The target is the Tetracycline repressor TetR C-terminal domain-containing protein from Streptosporangiales.

Target sequence: MRRWRGALLRHPWSATLLDRPLMGPHALERTEFLYETLTAAGFTAPKTAAYSLSNYVMGSVIMQVTWERSGGTDTGHFLRERADRYPALAEHGLEHDWDATFDEGLGYLLEGMARSRQ

Starting minibinder sequence: SKKEQMLEDIYILLGLVLDVLPSGKKENPNYLKIIKKEVKKEVKKSPFTKEGKKIFIKALEKLLKKQEEIEKKNPKKFITYEEYKKIFKEVVQ

Structure prediction before any mutation:
């Protein structure tokens, strides 16, 4: 998943292909493997877990490409002007380390999936 | 290495192109010409080396030609993962 994500981020035009169903040989092979792996790990209905993982990875790519395509707006100034209405946003901001956030979020998802396979 | 990452990126991106062929065919019966033109345009603008661009375009053309051949025999079939791997290996050596 990280290698797939990395390749698409290095070639952001590829994100335009993600606005449609992926039904070709590479996607089918990945989905088959994922179903087999989740079933072996004890998921009796692996579809939700597989869909959650796929949506997370694809959504993270699309969001990052979209943000970077906009040219890196100065969100700090924008939020400071609006701190009275949005104090939590002014405190935490909108900028973040995309790679670190991706890895941490993936960890949350995998932990939740492991707990619910019962 | 930089070359290994470039080849892996090419492999992943070509796989993605093939993954959209069923949807592309539903949108337009001339989808192979459209996809080839659009992908070649983006590859030419890409940060790949001259060698990388040559590998990508050569593999793309072979893959889409194989898809045309498959459709002549059975218009509902699409190129398989094994056929993709074989053609990519042939292009890279």

Every structure and binding outcome here is a computed prediction, and none has been measured.

## Trial 1

Problem: How does the binder substitution D9E affect complex formation?

Solution: Complex formation is predicted to be disfavoured. D9, in the binder's first helix, contacts target A7, forms a salt bridge with R10 and hydrogen-bonds to H11. The variant cannot be placed reliably. Glutamate keeps the charge, so its extra length may be the difficulty.

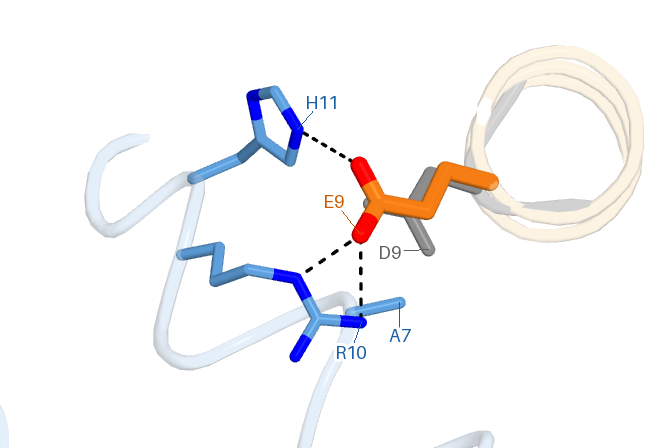
D9E near target A7, R10 and H11, with the old side chain gray, the new one orange and target residues blue. Each close-up shows one of several predicted models, with close polar atoms joined by dashes; the discussion ignores those that don't recur across predictions.

## Trial 2

Problem: Is Q5N a gain, a loss or neutral for binding?

Solution: Neutral, by prediction. In the parent sequence, the best design so far, Q5 lies against target R10. Shortening this amide appears tolerable, although the variant's binding geometry is uncertain.

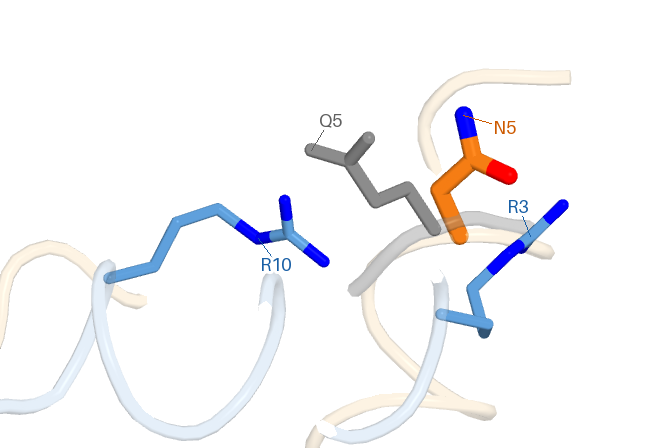
Q5N beside target R3 and R10.

## Trial 3

Problem: What do L16H and T80V together do to binding strength?

Solution: Predicted binding strength decreases. L16 nestles among target L8, S14, L17, L18 and L22, while the binder's loop residue T80 only grazes target P25. No dependable arrangement emerges. Polar histidine may suit that leucine-rich patch poorly, but neither substitution is isolated.

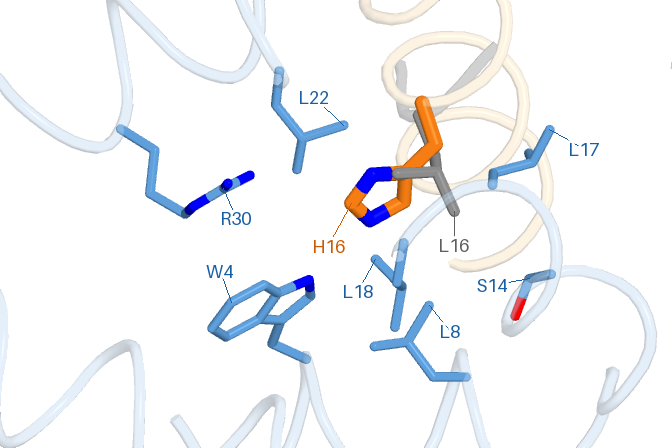
L16H among target residues including L8, L17, L18 and L22.

## Trial 4

Problem: Does combining D9E with D19F raise, lower or preserve binding?

Solution: It is predicted to lower it, and the placement is uncertain. Binder D19 forms a salt bridge with target R30 and hydrogen-bonds to the backbone of H26 and A27. A phenylalanine side chain can do neither, but D9E is already unfavourable alone, so the share due to D19F is unknown.

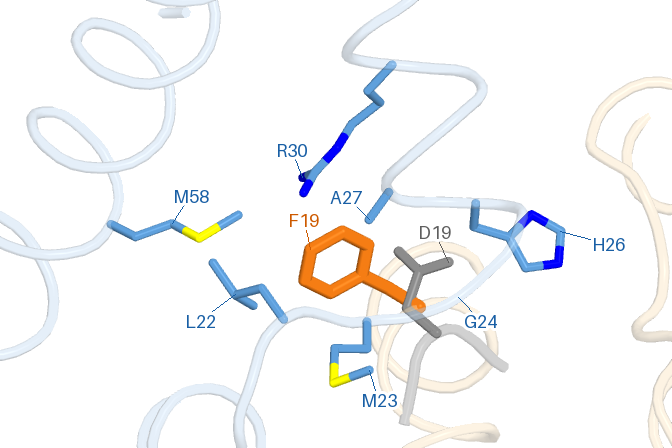
D19F near target residues including H26, A27 and R30.

## Trial 5

Problem: Predict the effect of L16E on complex formation.

Solution: The complex is expected to be disfavoured, and the model settles on no clear arrangement. Replacing L16 with a charged residue probably costs both its hydrophobic contact with the target's leucines and the energy of stripping water from a carboxylate.

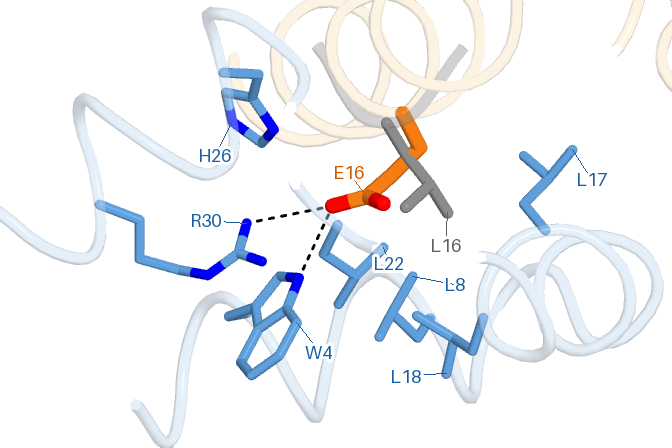
L16E among target residues including L8, L17, L18 and L22.

## Trial 6

Problem: Label E42Q as a gain, a loss or neutral.

Solution: The prediction is neutral. Both side chains rest on target W13 from the binder's second helix, suggesting that this contact needs no charge. Binder L16 loses touch with target L18, and binder V20 with target L17, at no evident cost. The parent sequence is kept.

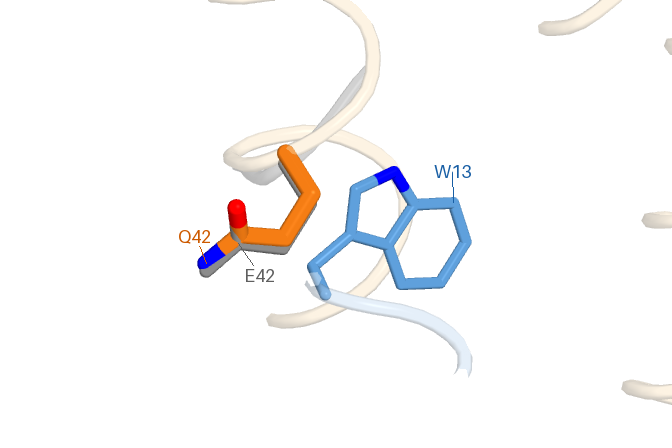
E42Q beside target W13.

## Trial 7

Problem: Identify the impact of Y11F on binding strength.

Solution: Computed binding strength is about the same. Binder Y11 only brushes target H26, so its hydroxyl may matter little, though the variant's position on the target is in doubt.

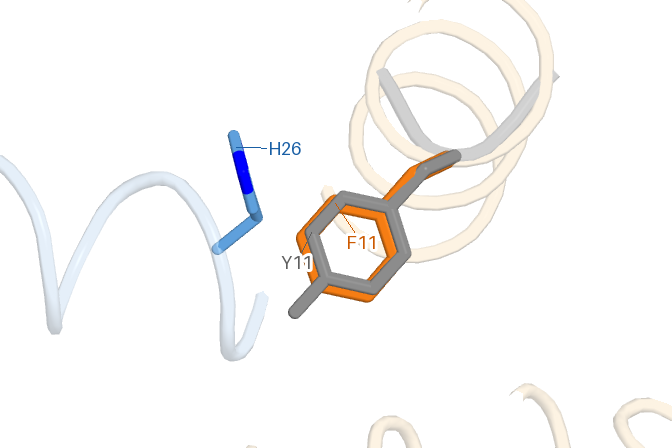
Y11F beside target H26.

## Trial 8

Problem: Does L60V raise, lower or preserve binding?

Solution: It lowers predicted binding. L60, in the binder's third helix, has no lasting target contact, and the variant is not reliably placed, so contacts offer no explanation. Valine, smaller and less suited to helices, might unsettle the binder's fold.

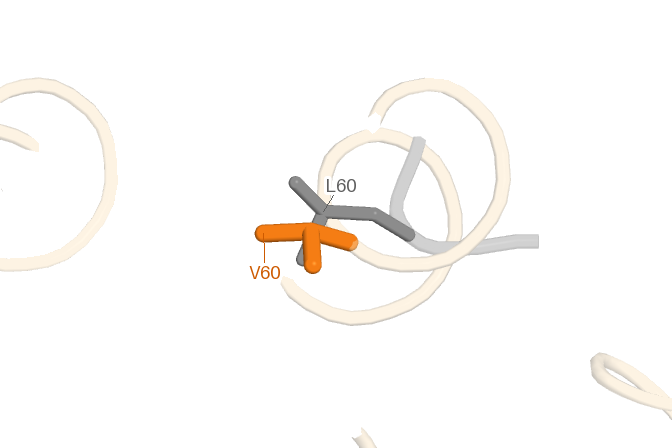
L60V, with no target residue close enough to draw.

## Trial 9

Problem: How do E42D and Y81F together affect complex formation?

Solution: They are predicted to disfavour it. E42 meets target W13, and Y81, in the binder's fourth helix, meets target H26 and E29. The variant's geometry is unresolved. Shorter reach, the missing hydroxyl or both could be responsible.

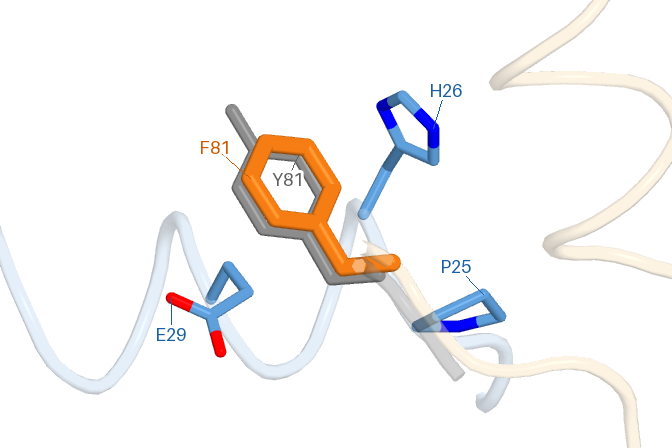
Y81F near target P25, H26 and E29.

## Trial 10

Problem: Is F48V a gain, a loss or neutral?

Solution: It is modelled as neutral. F48 leans on target H11 from a binder loop, whereas valine hardly reaches it. Binder P47 also loses H11, and binder V20 loses target L17. The loop's hold on H11 therefore seems secondary.

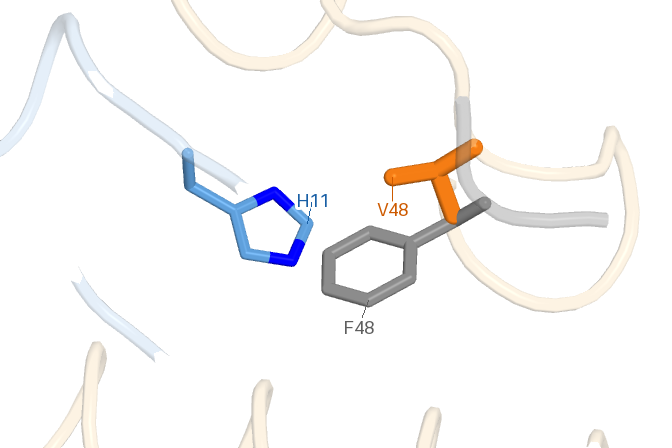
F48V beside target H11.

## Trial 11

Problem: What does E8D do to binding strength?

Solution: Predicted strength is essentially unaffected. Binder E8 lies along target R3 and forms a salt bridge with it. Aspartate keeps only the bridge, so close packing seems unnecessary here.

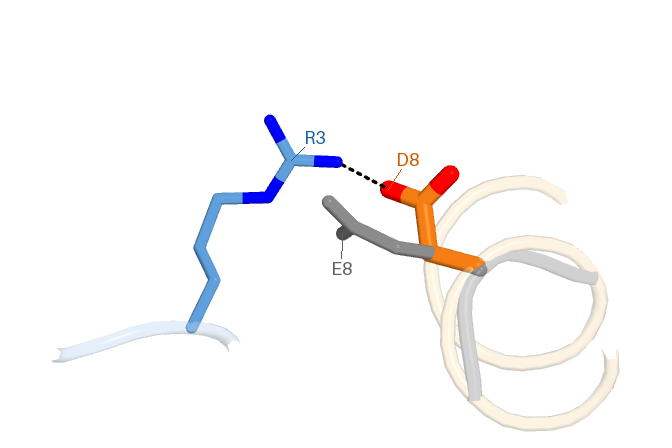
E8D beside target R3.

## Trial 12

Problem: Indicate whether D19A raises, lowers or preserves binding.

Solution: Binding is expected to fall, and no trustworthy arrangement is found. D19 sits against target L22, G24, H26 and A27, with its backbone bonded to those of M23 and G24. Alanine could keep those backbone bonds, so the likely cost is the carboxylate that engages target R30 and the backbone at H26 and A27.

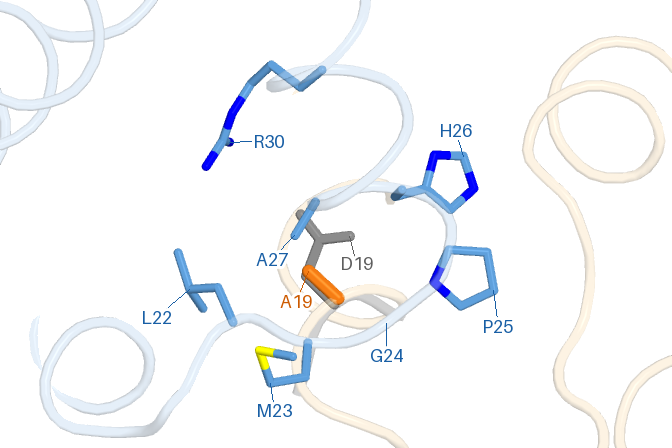
D19A near target residues including G24, H26, A27 and R30.

## Trial 13

Problem: Predict the combined effect of G24L and E42Q on complex formation.

Solution: Complex formation is predicted to be strongly favoured, and this becomes the parent sequence. Binder G24 has no persistent target contact, but L24 lies against target R20, which also gains a salt bridge from binder E27. Q42 still rests on target W13. Since E42Q alone is neutral, G24L probably drives the gain, though the two may cooperate. Leucine can cover arginine's hydrocarbon stem and may steady the first helix better than glycine.

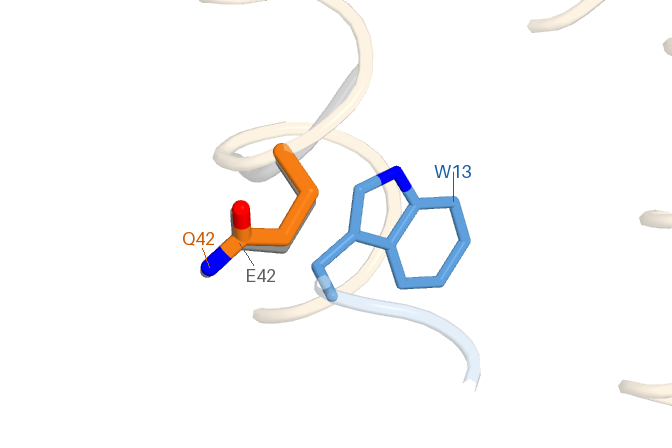
E42Q beside target W13.

## Trial 14

Problem: Label S23D as a gain, a loss or neutral.

Solution: A predicted loss. Binder S23 touches target R20 and hydrogen-bonds to the backbone of P21. Aspartate touches both and adds a salt bridge with R20, but loses the hydrogen bond. The bridge may add little because binder E27 already pairs with that arginine.

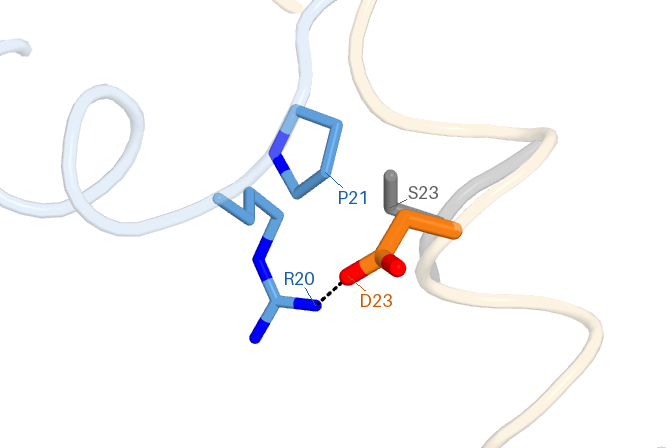
S23D beside target R20 and P21.

## Trial 15

Problem: Identify the impact of Q67E on binding strength.

Solution: Predicted binding strength increases, and Q67E joins the parent sequence. Neither residue makes sustained target contact from the third helix, so contacts do not explain the gain. An effect on the binder's fold or overall charge is possible.

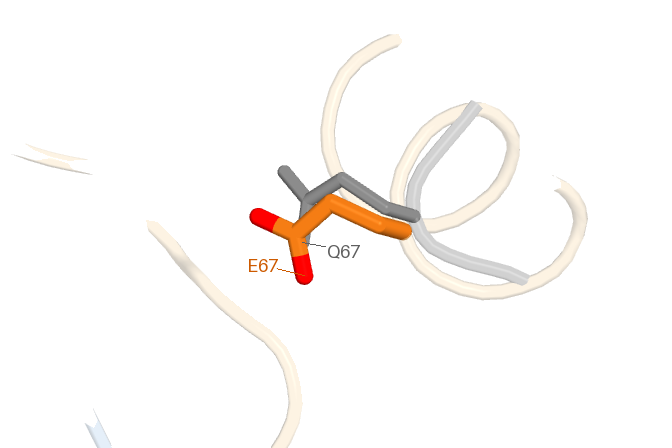
Q67E, with no target residue close enough to draw.

## Trial 16

Problem: Do L16A and D19Q together raise, lower or preserve binding?

Solution: They lower predicted binding sharply, leaving no well-defined complex. Alanine would leave much of the target's leucine patch uncovered, and glutamine cannot form a salt bridge with target R30. Either or both could explain the drop.

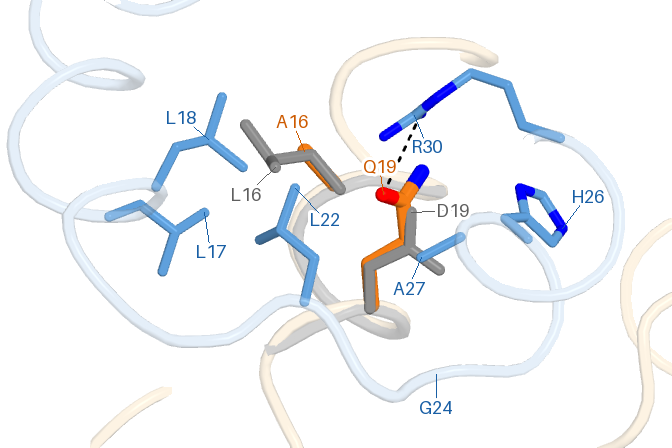
L16A and D19Q near target residues including L17, L22, H26 and R30.

## Trial 17

Problem: How does K77E affect complex formation?

Solution: It is predicted to leave it about the same. This binder loop position has no regular target contact with either charge, which may explain the tolerance. The parent sequence keeps K77.

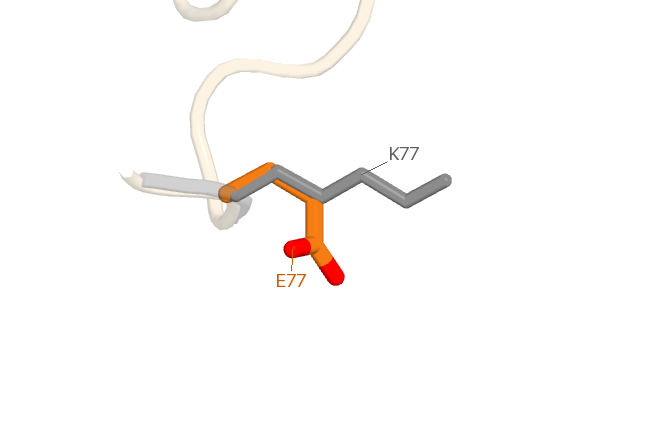
K77E, with no target residue close enough to draw.

## Trial 18

Problem: Is Y84A a gain, a loss or neutral?

Solution: A computed gain, carried into the parent sequence. Y84 presses on target H26 from the fourth helix, while alanine only skims it. Less contact does not itself explain the improvement, though removing the ring might ease crowding around H26.

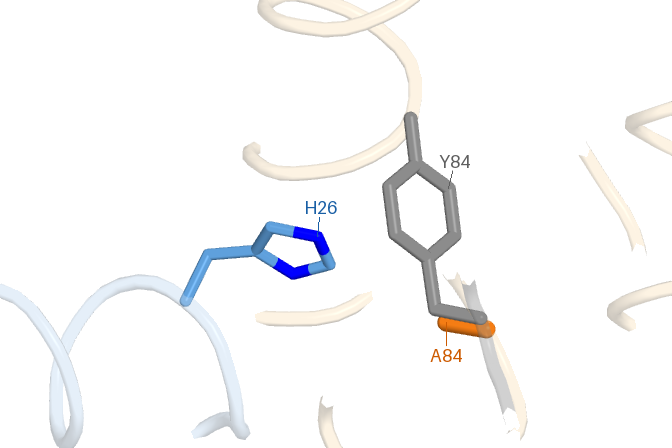
Y84A beside target H26.

## Trial 19

Problem: What does V39R do to binding strength?

Solution: Predicted strength decreases greatly, so the parent sequence stays. Both residues contact target W13 from the second helix, and binder D9 and S46 even gain hydrogen bonds to target H11. These contacts do not account for the loss, but a long, charged side chain may fit poorly where compact valine meets the tryptophan.

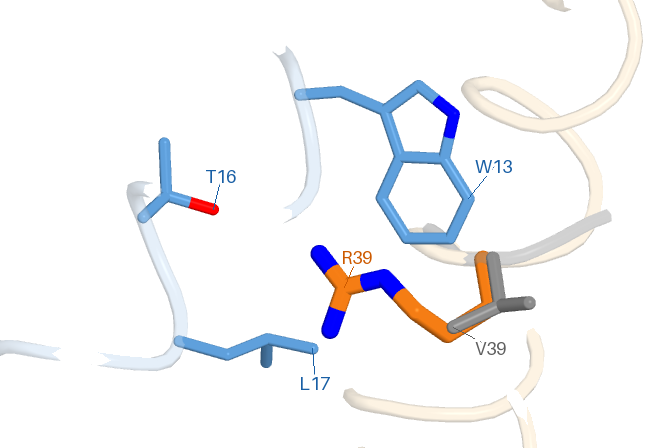
V39R near target W13, T16 and L17.

## What the predictions favour

The best design carries G24L, E42Q, Q67E and Y84A. It is predicted to bind far better than the starting sequence, with a confidently modelled interface.

Final sequence: SKKEQMLEDIYILLGLVLDVLPSLKKENPNYLKIIKKEVKKQVKKSPFTKEGKKIFIKALEKLLKKEEEIEKKNPKKFITYEEAKKIFKEVVQ

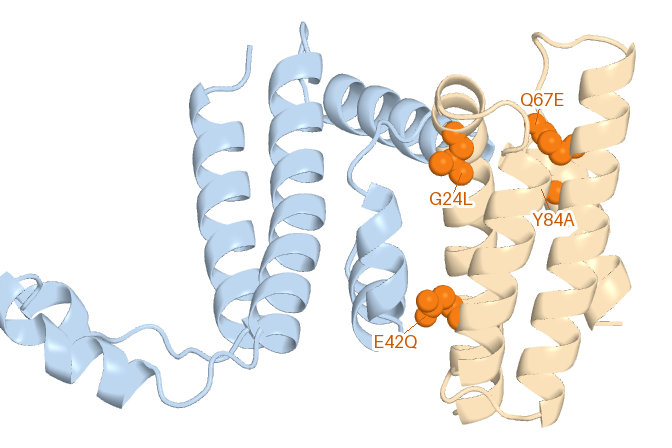
The final complex, with the target pale blue, the binder pale orange and the side chains that differ from the start as orange spheres.

The binder's first helix carries most of the interface. The predictions favour leucine at binder position 16 for the target's leucine patch, flanked by two aspartates: D9 at target R10, and D19 at target R30 and the nearby backbone. Around target R20 and P21, they favour a hydrogen-bond donor at binder position 23 and leucine at 24, with E27 supplying the salt bridge.

Beyond that helix, target W13 is suited by compact, hydrophobic binder V39, with either glutamate or glutamine at 42. Alanine is preferred to tyrosine at binder position 84, and glutamate to glutamine at 67, for reasons the contacts leave open.

The predictions argue against lengthening binder D9, removing the carboxylate of D19, placing charge at 16, 23 or 39, and swapping L60 for valine. Extra salt bridges and hydrogen bonds do not by themselves improve predicted binding.